Side-chain swaps in a minibinder against dihydrofolate reductase

The target was dihydrofolate reductase from Turicibacter.

Target sequence: MISLIVAFDRHQLIGSKNRLPWHYKEDLAYFKQTTMGHDILMGRQTFESILSYQNKPLPNRHHYVLTTTTNYDYEEVTVLANWKTIIQNYPKEKELFIIGGRSVYEQILPYADRLYITHIDQVFEGDTYFPTIDWNEWVCMKEYLSGELRFAVYERMS

Starting binder sequence: MFSLVMIIYQNFGDYTDDEKFDELFNKLIELFNSEGGRGDSKEFLELAEKVMKYGEEVKKRREQ

This is the structural model for those sequences.
């Protein structure tokens, strides 16, 4: 199972100059609960943002880091030059979460089976947007509304 | 992209059921947002360190 997980505003904003203009405690909880105990895949910039604050990977999740220029010496980290082999060979009974950034989302979105989207009913200023989604390809399987947040899970129709 | 607020939650978010931890973490979010999401002021970094230190104390109590 290949899943993307993301929070974005009304215009699909996901960041501004490598920063988020928001924090919602419920979304922080949702991300942790959803990804805990699963493998996560990310680009180098996303992984280095994690390292910059704690000099270690996130707890209880195996990290696949896409890069051709850097190596990392952590047991819970696997460096990949490209994403195709892991996506094509990922076990059907497991779930791999793609956690960003924009370039990784854009490249993997055509192959994703499921989208976990936190829709933030606000408009923020920023410069980085989630790739265009063809909503005709996706069915909302469940959603939960809380304040400005709508937590939706979408599955690809075929 | 991860911020320090997100990193703290990933490590210590299970402790938001502790009243003091939850209060400190909420203050950290409020400060982060009031500074436009920069997360680099002295006041923010000092509060973040306090939140992490208290989170470690809660963690130790629950592991014993």
């Amino acid at each position: 199972m290949i899943s993307l997980i993301v929070a974005f505003d009304r215009h699909q904003l996901i960041g501004s100059k490598n920063r988020l203009p928001w924090h919602y405690k419920e979304d922080l909880a949702y991300f942790k609960q959803t990804t805990m105990g699963h493998d996560i895949l990310m680009g180098r910039q996303t992984f280095e943002s994690i390292l910059s604050y704690q000099n270690k990977p996130l707890p209880n999740r195996h990290h696949y880091v896409l890069t051709t220029t850097t190596n990392y010496d952590y047991e819970e980290v696997t460096v990949l030059a490209n994403w195709k082999t892991i996506i094509q060979n990922y076990p059907k009974e497991k779930e791999l979460f793609i956690i960003g950034g924009r370039s990784v989302y854009e490249q993997i979105l055509p192959y994703a089976d499921r989208l976990y989207i936190t829709h933030i009913d606000q408009v923020f200023e920023g410069d980085t947007y989630f790739p265009t989604i063809d909503w005709n390809e996706w069915v909302c399987m469940k959603e939960y509304l809380s304040g400005e947040l709508r937590f939706a899970v979408y599955e690809r129709m075929s | 992209m991860f911020s320090l607020v997100m990193i703290i939650y990933q490590n210590f978010g299970d402790y938001t059921d502790d009243e003091k931890f939850d209060e400190l973490f909420n203050k950290l979010i409020e400060l982060f947002n009031s500074e436009g999401g920069r997360g680099d002021s002295k006041e923010f970094l000092e509060l973040a360190e306090k939140v992490m230190k208290y989170g470690e104390e809660v963690k130790k109590r629950r592991e014993q």

All structures and binding effects described here were predicted by computation, and none was measured.

1. Swapping F to A at position 2 and R to K at position 38 gave a predicted loss against the starting design, the first parent. The binder's F2 had reached from a loop to target F31, T46, I50, L58 and I99, whereas alanine touched only S49 and I50. Binder K38 made a backbone hydrogen bond to target R19. Emptying a largely hydrophobic pocket was the likelier cost, although the swaps were not separated.

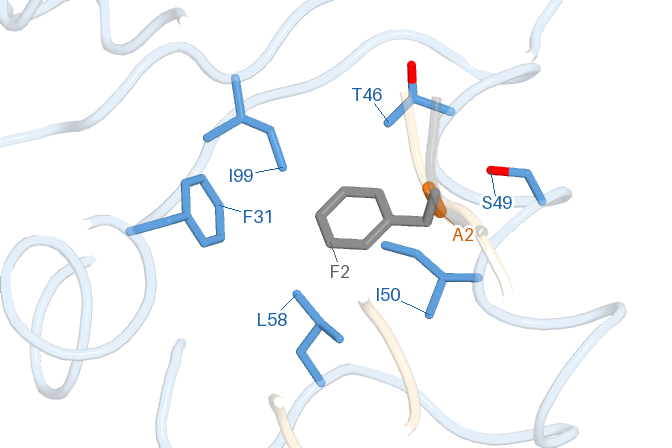
F to A at binder position 2 near target F31, I50 and L58, with the old side chain gray, the new one orange and target residues blue. These views use one predicted model apiece and draw its polar contacts as dashes; the text counts only contacts that most of the models share.

2. The mutant with M to L at position 6 and I to L at position 7, both in the first helix, scored below the parent. Binder L6 kept target L28 but lost L20 and H23, while binder L7 kept target I50 and Y53 but lost Q54. Both positions stayed hydrophobic, so shape may have mattered at one or both.

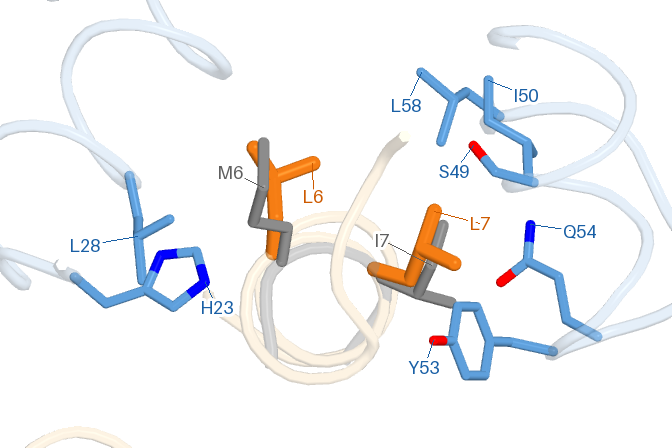
M to L at position 6 and I to L at position 7, with target H23, L28, I50, Y53 and Q54.

3. I to A at position 29, in the second helix, was predicted to destabilize the complex. Isoleucine had rested against target H23 and K25, and alanine reached only H23. The larger hydrophobic side chain probably filled this space better.

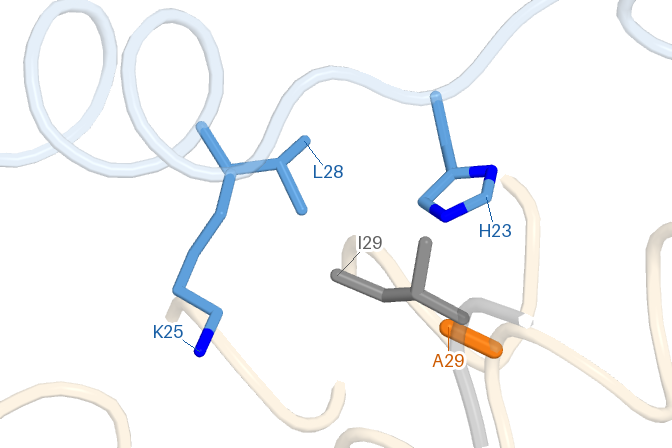
I to A at position 29, with target H23, K25 and L28.

4. A predicted loss followed Y to F at position 9 and F to W at position 25. The binder's ring at 9 traded target K32 for K25, and its W25 retained only target L28. Hydrogen bonds from binder N11 to target Q54 and from binder N26 to target K25 also disappeared, suggesting that the disturbance spread beyond the swapped residues.

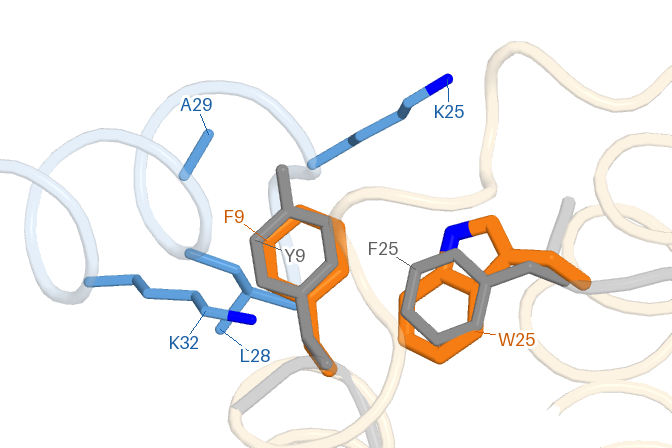
Y to F at position 9 and F to W at position 25, with target K25, L28, A29 and K32.

5. With R to E at loop position 38, the mutant scored level with the parent and was not kept. A positive charge near target R19 gave way to a salt bridge. This favorable-looking change brought no evident benefit, perhaps because charges on loops are readily screened by water.

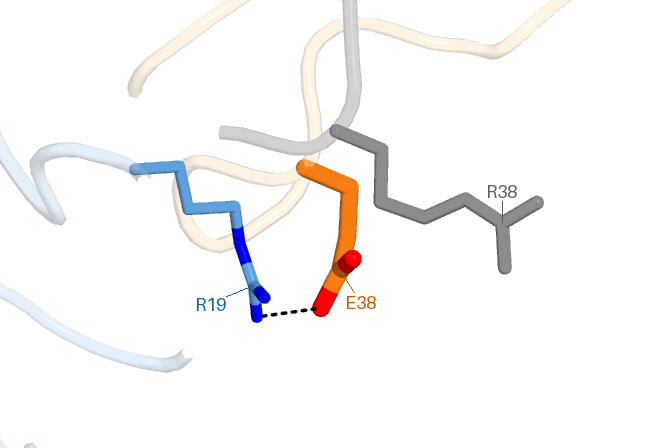
R to E at position 38, with target R19.

6. D to E at position 22 together with N to H at position 26 was predicted to destabilize the complex. Binder E22 preserved the salt bridge to target K25, but histidine lost the asparagine's hydrogen bond to it, and binder F25 also lost contact. A looser hold of the second helix on this lysine was a plausible cause.

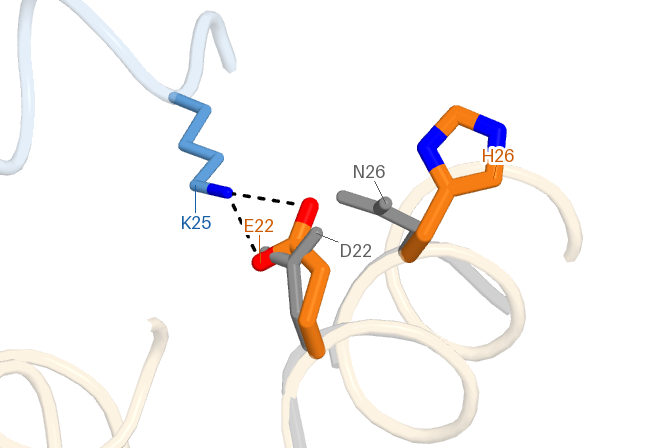
D to E at position 22 and N to H at position 26, with target K25.

7. The mutant with N to D at position 26 and F to Y at position 32 scored above the parent and replaced it. Binder D26 turned the hydrogen bond with target K25 into a salt bridge. Binder Y32 stayed against target H23, and its added hydroxyl allowed a hydrogen bond to the backbone of target L20. Either swap, or both, could have supplied the gain.

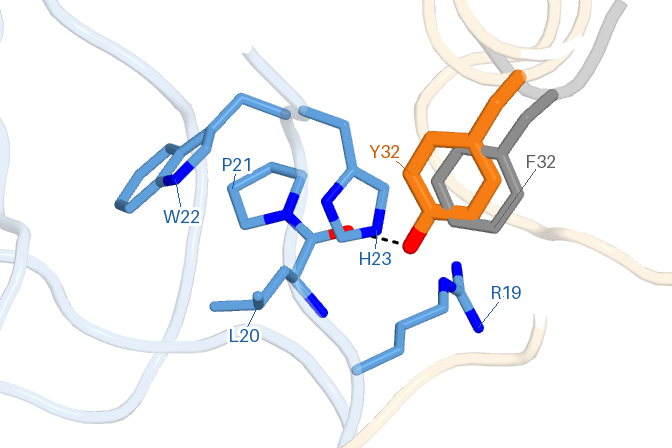
F to Y at position 32, with target L20, W22 and H23.

8. Q to E at position 10, in the first helix, gave a predicted gain and was carried forward. Glutamate kept the packing against target F31, K32 and L58 and the backbone hydrogen bond to K32, while the hydrogen bond to target R61 became a salt bridge. Adding a complementary charge with almost no change in shape probably explained the benefit.

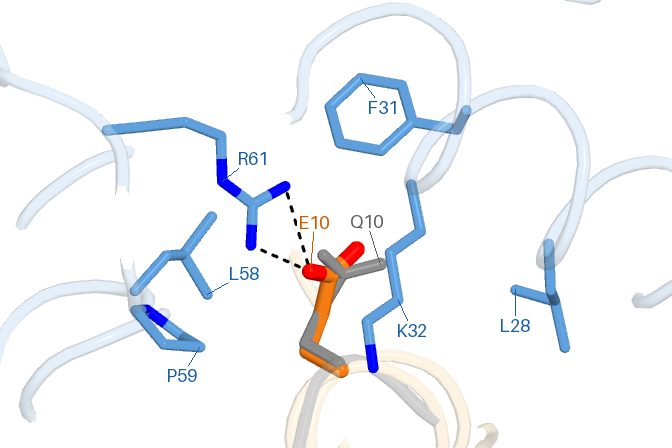
Q to E at position 10, with target F31, K32, L58 and R61.

9. Swapping I to F at position 7 and E to W at position 10 put the mutant below the parent. Binder W10 packed against target P59 and R61 but could not form the salt bridge, and binder F7 lost target I50. The binder's F2 also left target F31 and T46, so the bulkier rings may have shifted it in its pocket.

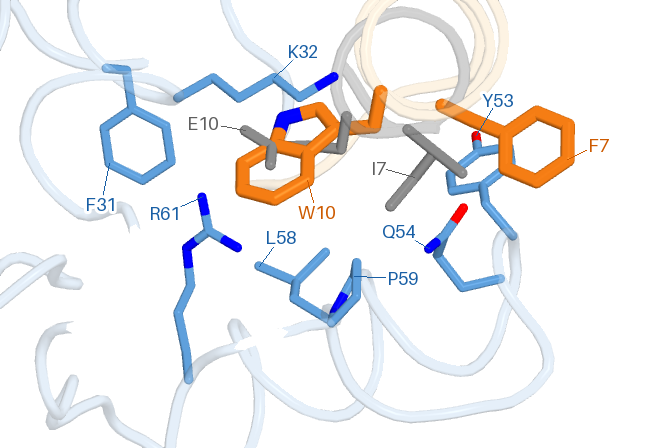
I to F at position 7 and E to W at position 10, with target F31, Y53, Q54, P59 and R61.

10. L to P at position 4 was predicted to destabilize the complex. Proline still touched target Y53, as leucine had, while binder Y32 lost a contact with target W22. The local contacts did not explain the result, though proline may have altered the start of the first helix.

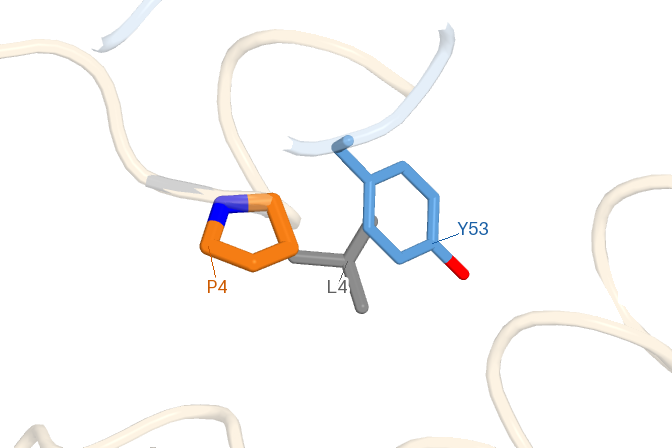
L to P at position 4, with target Y53.

11. I to F at position 7 with I to E at position 29 produced a large predicted loss. Binder F7 kept only target Q54, and binder F2 lost target T46 and I99. Binder E29 added contact with target Y24 and a hydrogen bond to the backbone of target K25. These additions apparently did not offset the poorer packing, or the possible cost of partly burying a charge.

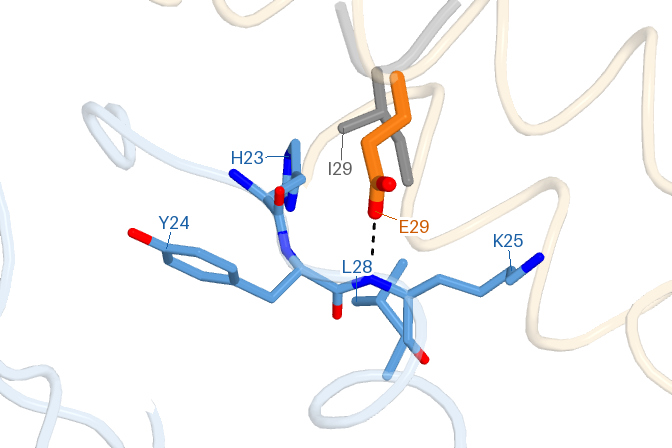
I to E at position 29, with target H23, Y24 and K25.

12. The mutant with E to A at position 10 scored far below the parent. Alanine only grazed target K32, L58 and P59, giving up the F31 packing and the R61 salt bridge. Backbone hydrogen bonds from binder positions 9 and 10 to target K32 also vanished. The glutamate's length and charge both seemed to contribute.

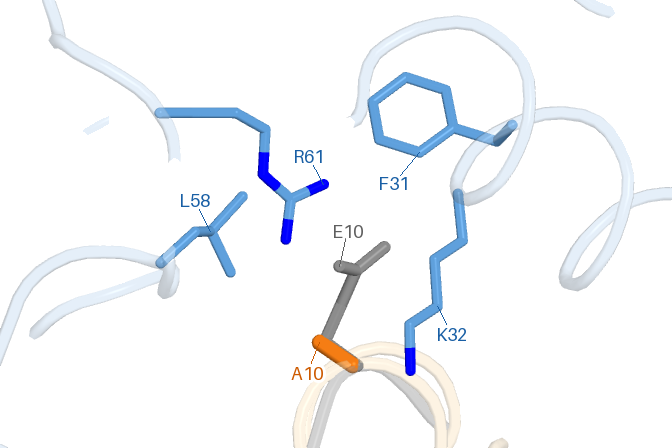
E to A at position 10, with target F31, K32, L58 and R61.

13. S to P at position 3 and L to T at position 4 were together predicted to destabilize the complex greatly. Binder P3 lay against target L20 and H23 without serine's hydrogen bond to H23, and binder T4 still met target Y53. Binder M1, I7 and Y32 lost contact with target Q45, Q54 and W22, respectively, suggesting a wider change in fit.

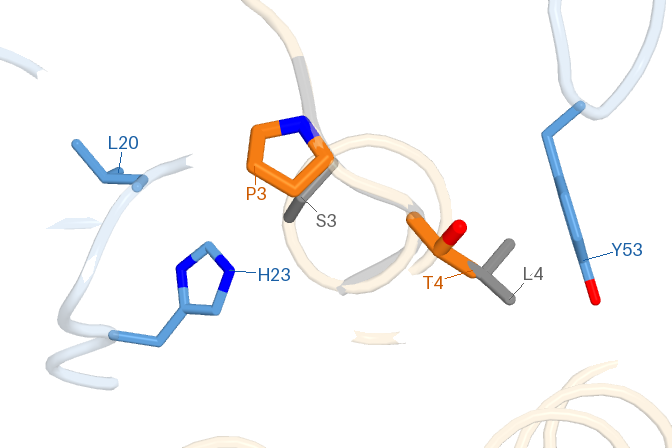
S to P at position 3 and L to T at position 4, with target L20, H23 and Y53.

14. Swapping S to K at position 3 and V to I at position 5 led to a predicted loss. Binder K3 gave up the hydrogen bond to target H23 for one to the backbone of target N18, and binder I5 stayed on target H23. Binder M1 lost target N18 and Q45, possibly displaced by the long lysine.

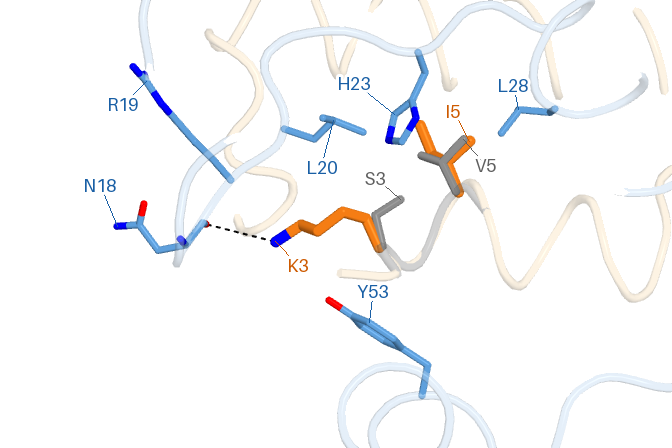
S to K at position 3 and V to I at position 5, with target N18, R19 and H23.

15. With F to L at position 2, the mutant fell far below the parent. Leucine kept the backbone hydrogen bond to target S49 and the packing against I50 and L58, but no longer reached F31, T46 or I99. Hydrophobicity alone seemed insufficient, and the pocket probably needed the reach of the aromatic ring.

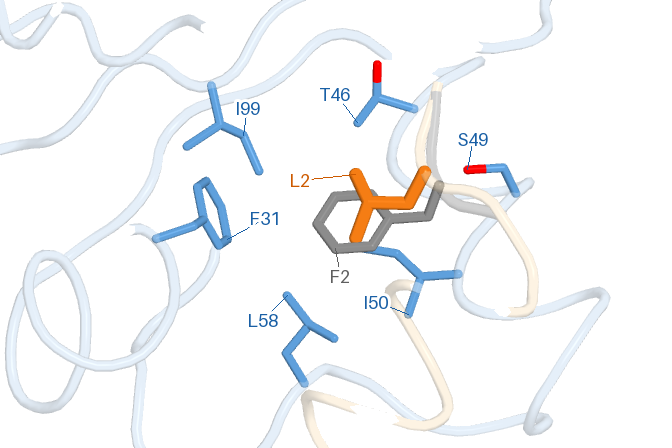
F to L at position 2, with target F31, T46, I50, L58 and I99.

16. I to T at position 29 and G to W at loop position 37 gave a predicted loss. Threonine made only faint contact with target H23. Binder W37 lay against target L20 and P21 and hydrogen-bonded to the P21 backbone, but glycine's backbone bond to target R19 was gone. Binder Y32 and N33 also lost contact with target W22 and H23, respectively. Either the smaller residue at 29 or crowding by tryptophan could have been responsible.

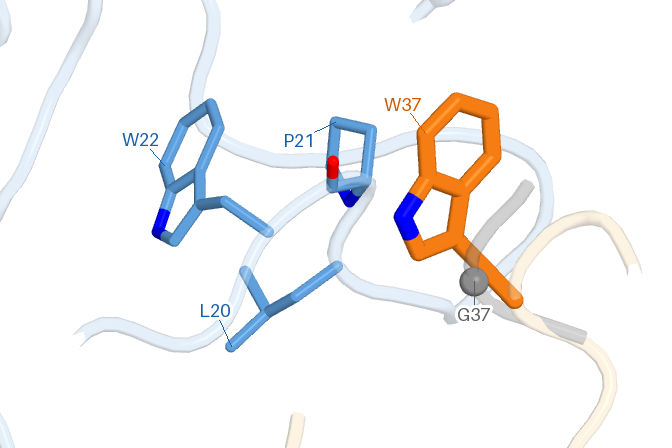
G to W at position 37, with target L20, P21 and W22.

17. M to Q at position 6 combined with G to Q at loop position 39 was predicted to stabilize the complex, and this mutant became the parent. Binder Q39 hydrogen-bonded to target Y53, where glycine had made no lasting contact, and binder S3 and N33 gained packing against target H23 and W22, respectively. Binder Q6 touched only target L28, as leucine had in mutant 2, so methionine's wider contacts appeared dispensable. The new hydrogen bond may have helped, but neither swap was tested alone.

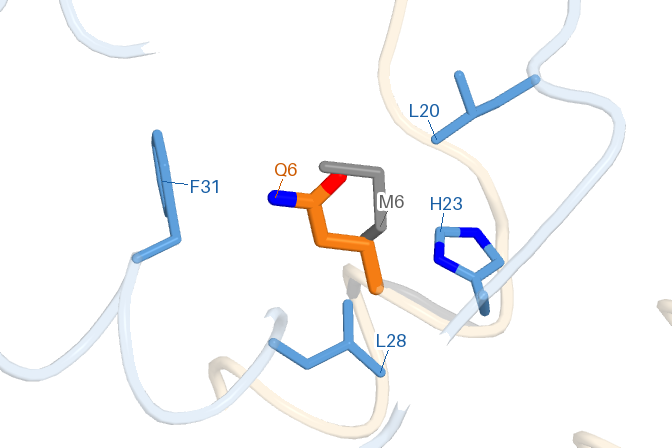
M to Q at position 6, with target L20, H23, L28 and F31.

18. A large predicted loss came with L to I at position 4 and I to K at position 29. Both residues kept their target partners, Y53 for the first and H23 and K25 for the second, while binder Y32 and N33 lost target W22. Repulsion between the new lysine and target K25 was one possible cause.

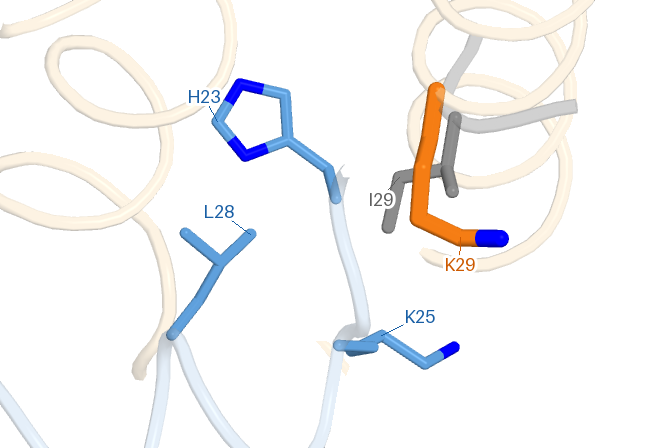
I to K at position 29, with target H23, K25 and L28.

19. The mutant with E to F at position 10 and E to D at position 30 scored far below the parent. Binder F10 kept the packing against target F31, K32 and L58 but met R61 without a salt bridge. Position 30 had no persistent target contact in either form. Losing the charge at 10 was the likelier cause, although aspartate could also have weakened the second helix.

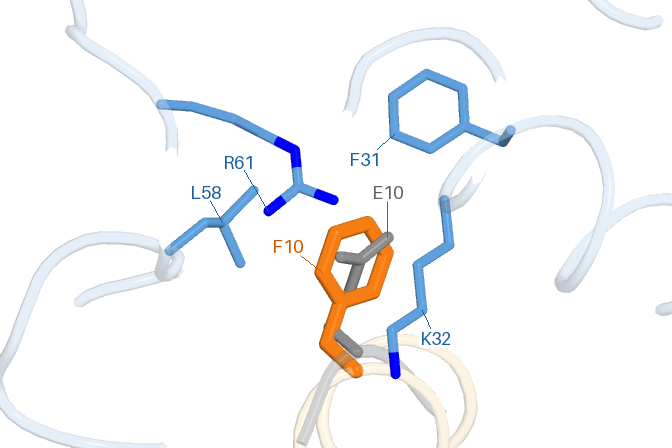
E to F at position 10, with target F31, K32, L58 and R61.

Mutant 17 was the best design overall. It scored far above the start and had a confidently predicted interface. It carried M to Q at position 6, Q to E at position 10, N to D at position 26, F to Y at position 32 and G to Q at position 39.

Final binder sequence: MFSLVQIIYENFGDYTDDEKFDELFDKLIELYNSEGGRQDSKEFLELAEKVMKYGEEVKKRREQ

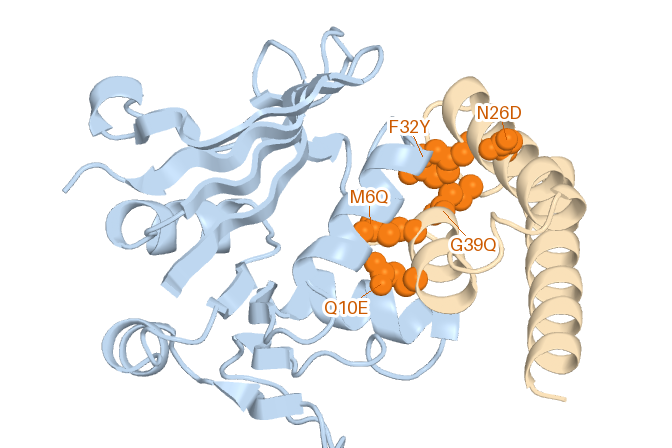
The whole final complex, with the target pale blue, the binder pale orange and the side chains that differ from the start as orange spheres.

Against this target, the predictions favored three binder residues most clearly, each supported by a single swap. These were phenylalanine at 2, filling the pocket of target F31, T46, I50, L58 and I99; glutamate at 10, lying along target F31, K32 and L58 and pairing with R61; and hydrophobic isoleucine at 29, against target H23 and K25. Leucine was also preferred to proline at 4, beside target Y53.

Paired swaps gave less certain support for aspartate at 26 facing target K25, tyrosine at 32 bonding to the target L20 backbone, and glutamines at 6 and 39. They also favored keeping serine at 3 and isoleucine at 7.

The predictions argued against smaller side chains at 2, alanine or aromatic rings at 10, small or charged residues at 29, and proline at 3 or 4, although several of these were tried only in pairs. Extra contacts did not by themselves bring a predicted gain, as the salt bridge from binder position 38 showed. The favored designs added polar partners while preserving the packing at binder positions 2, 10 and 29.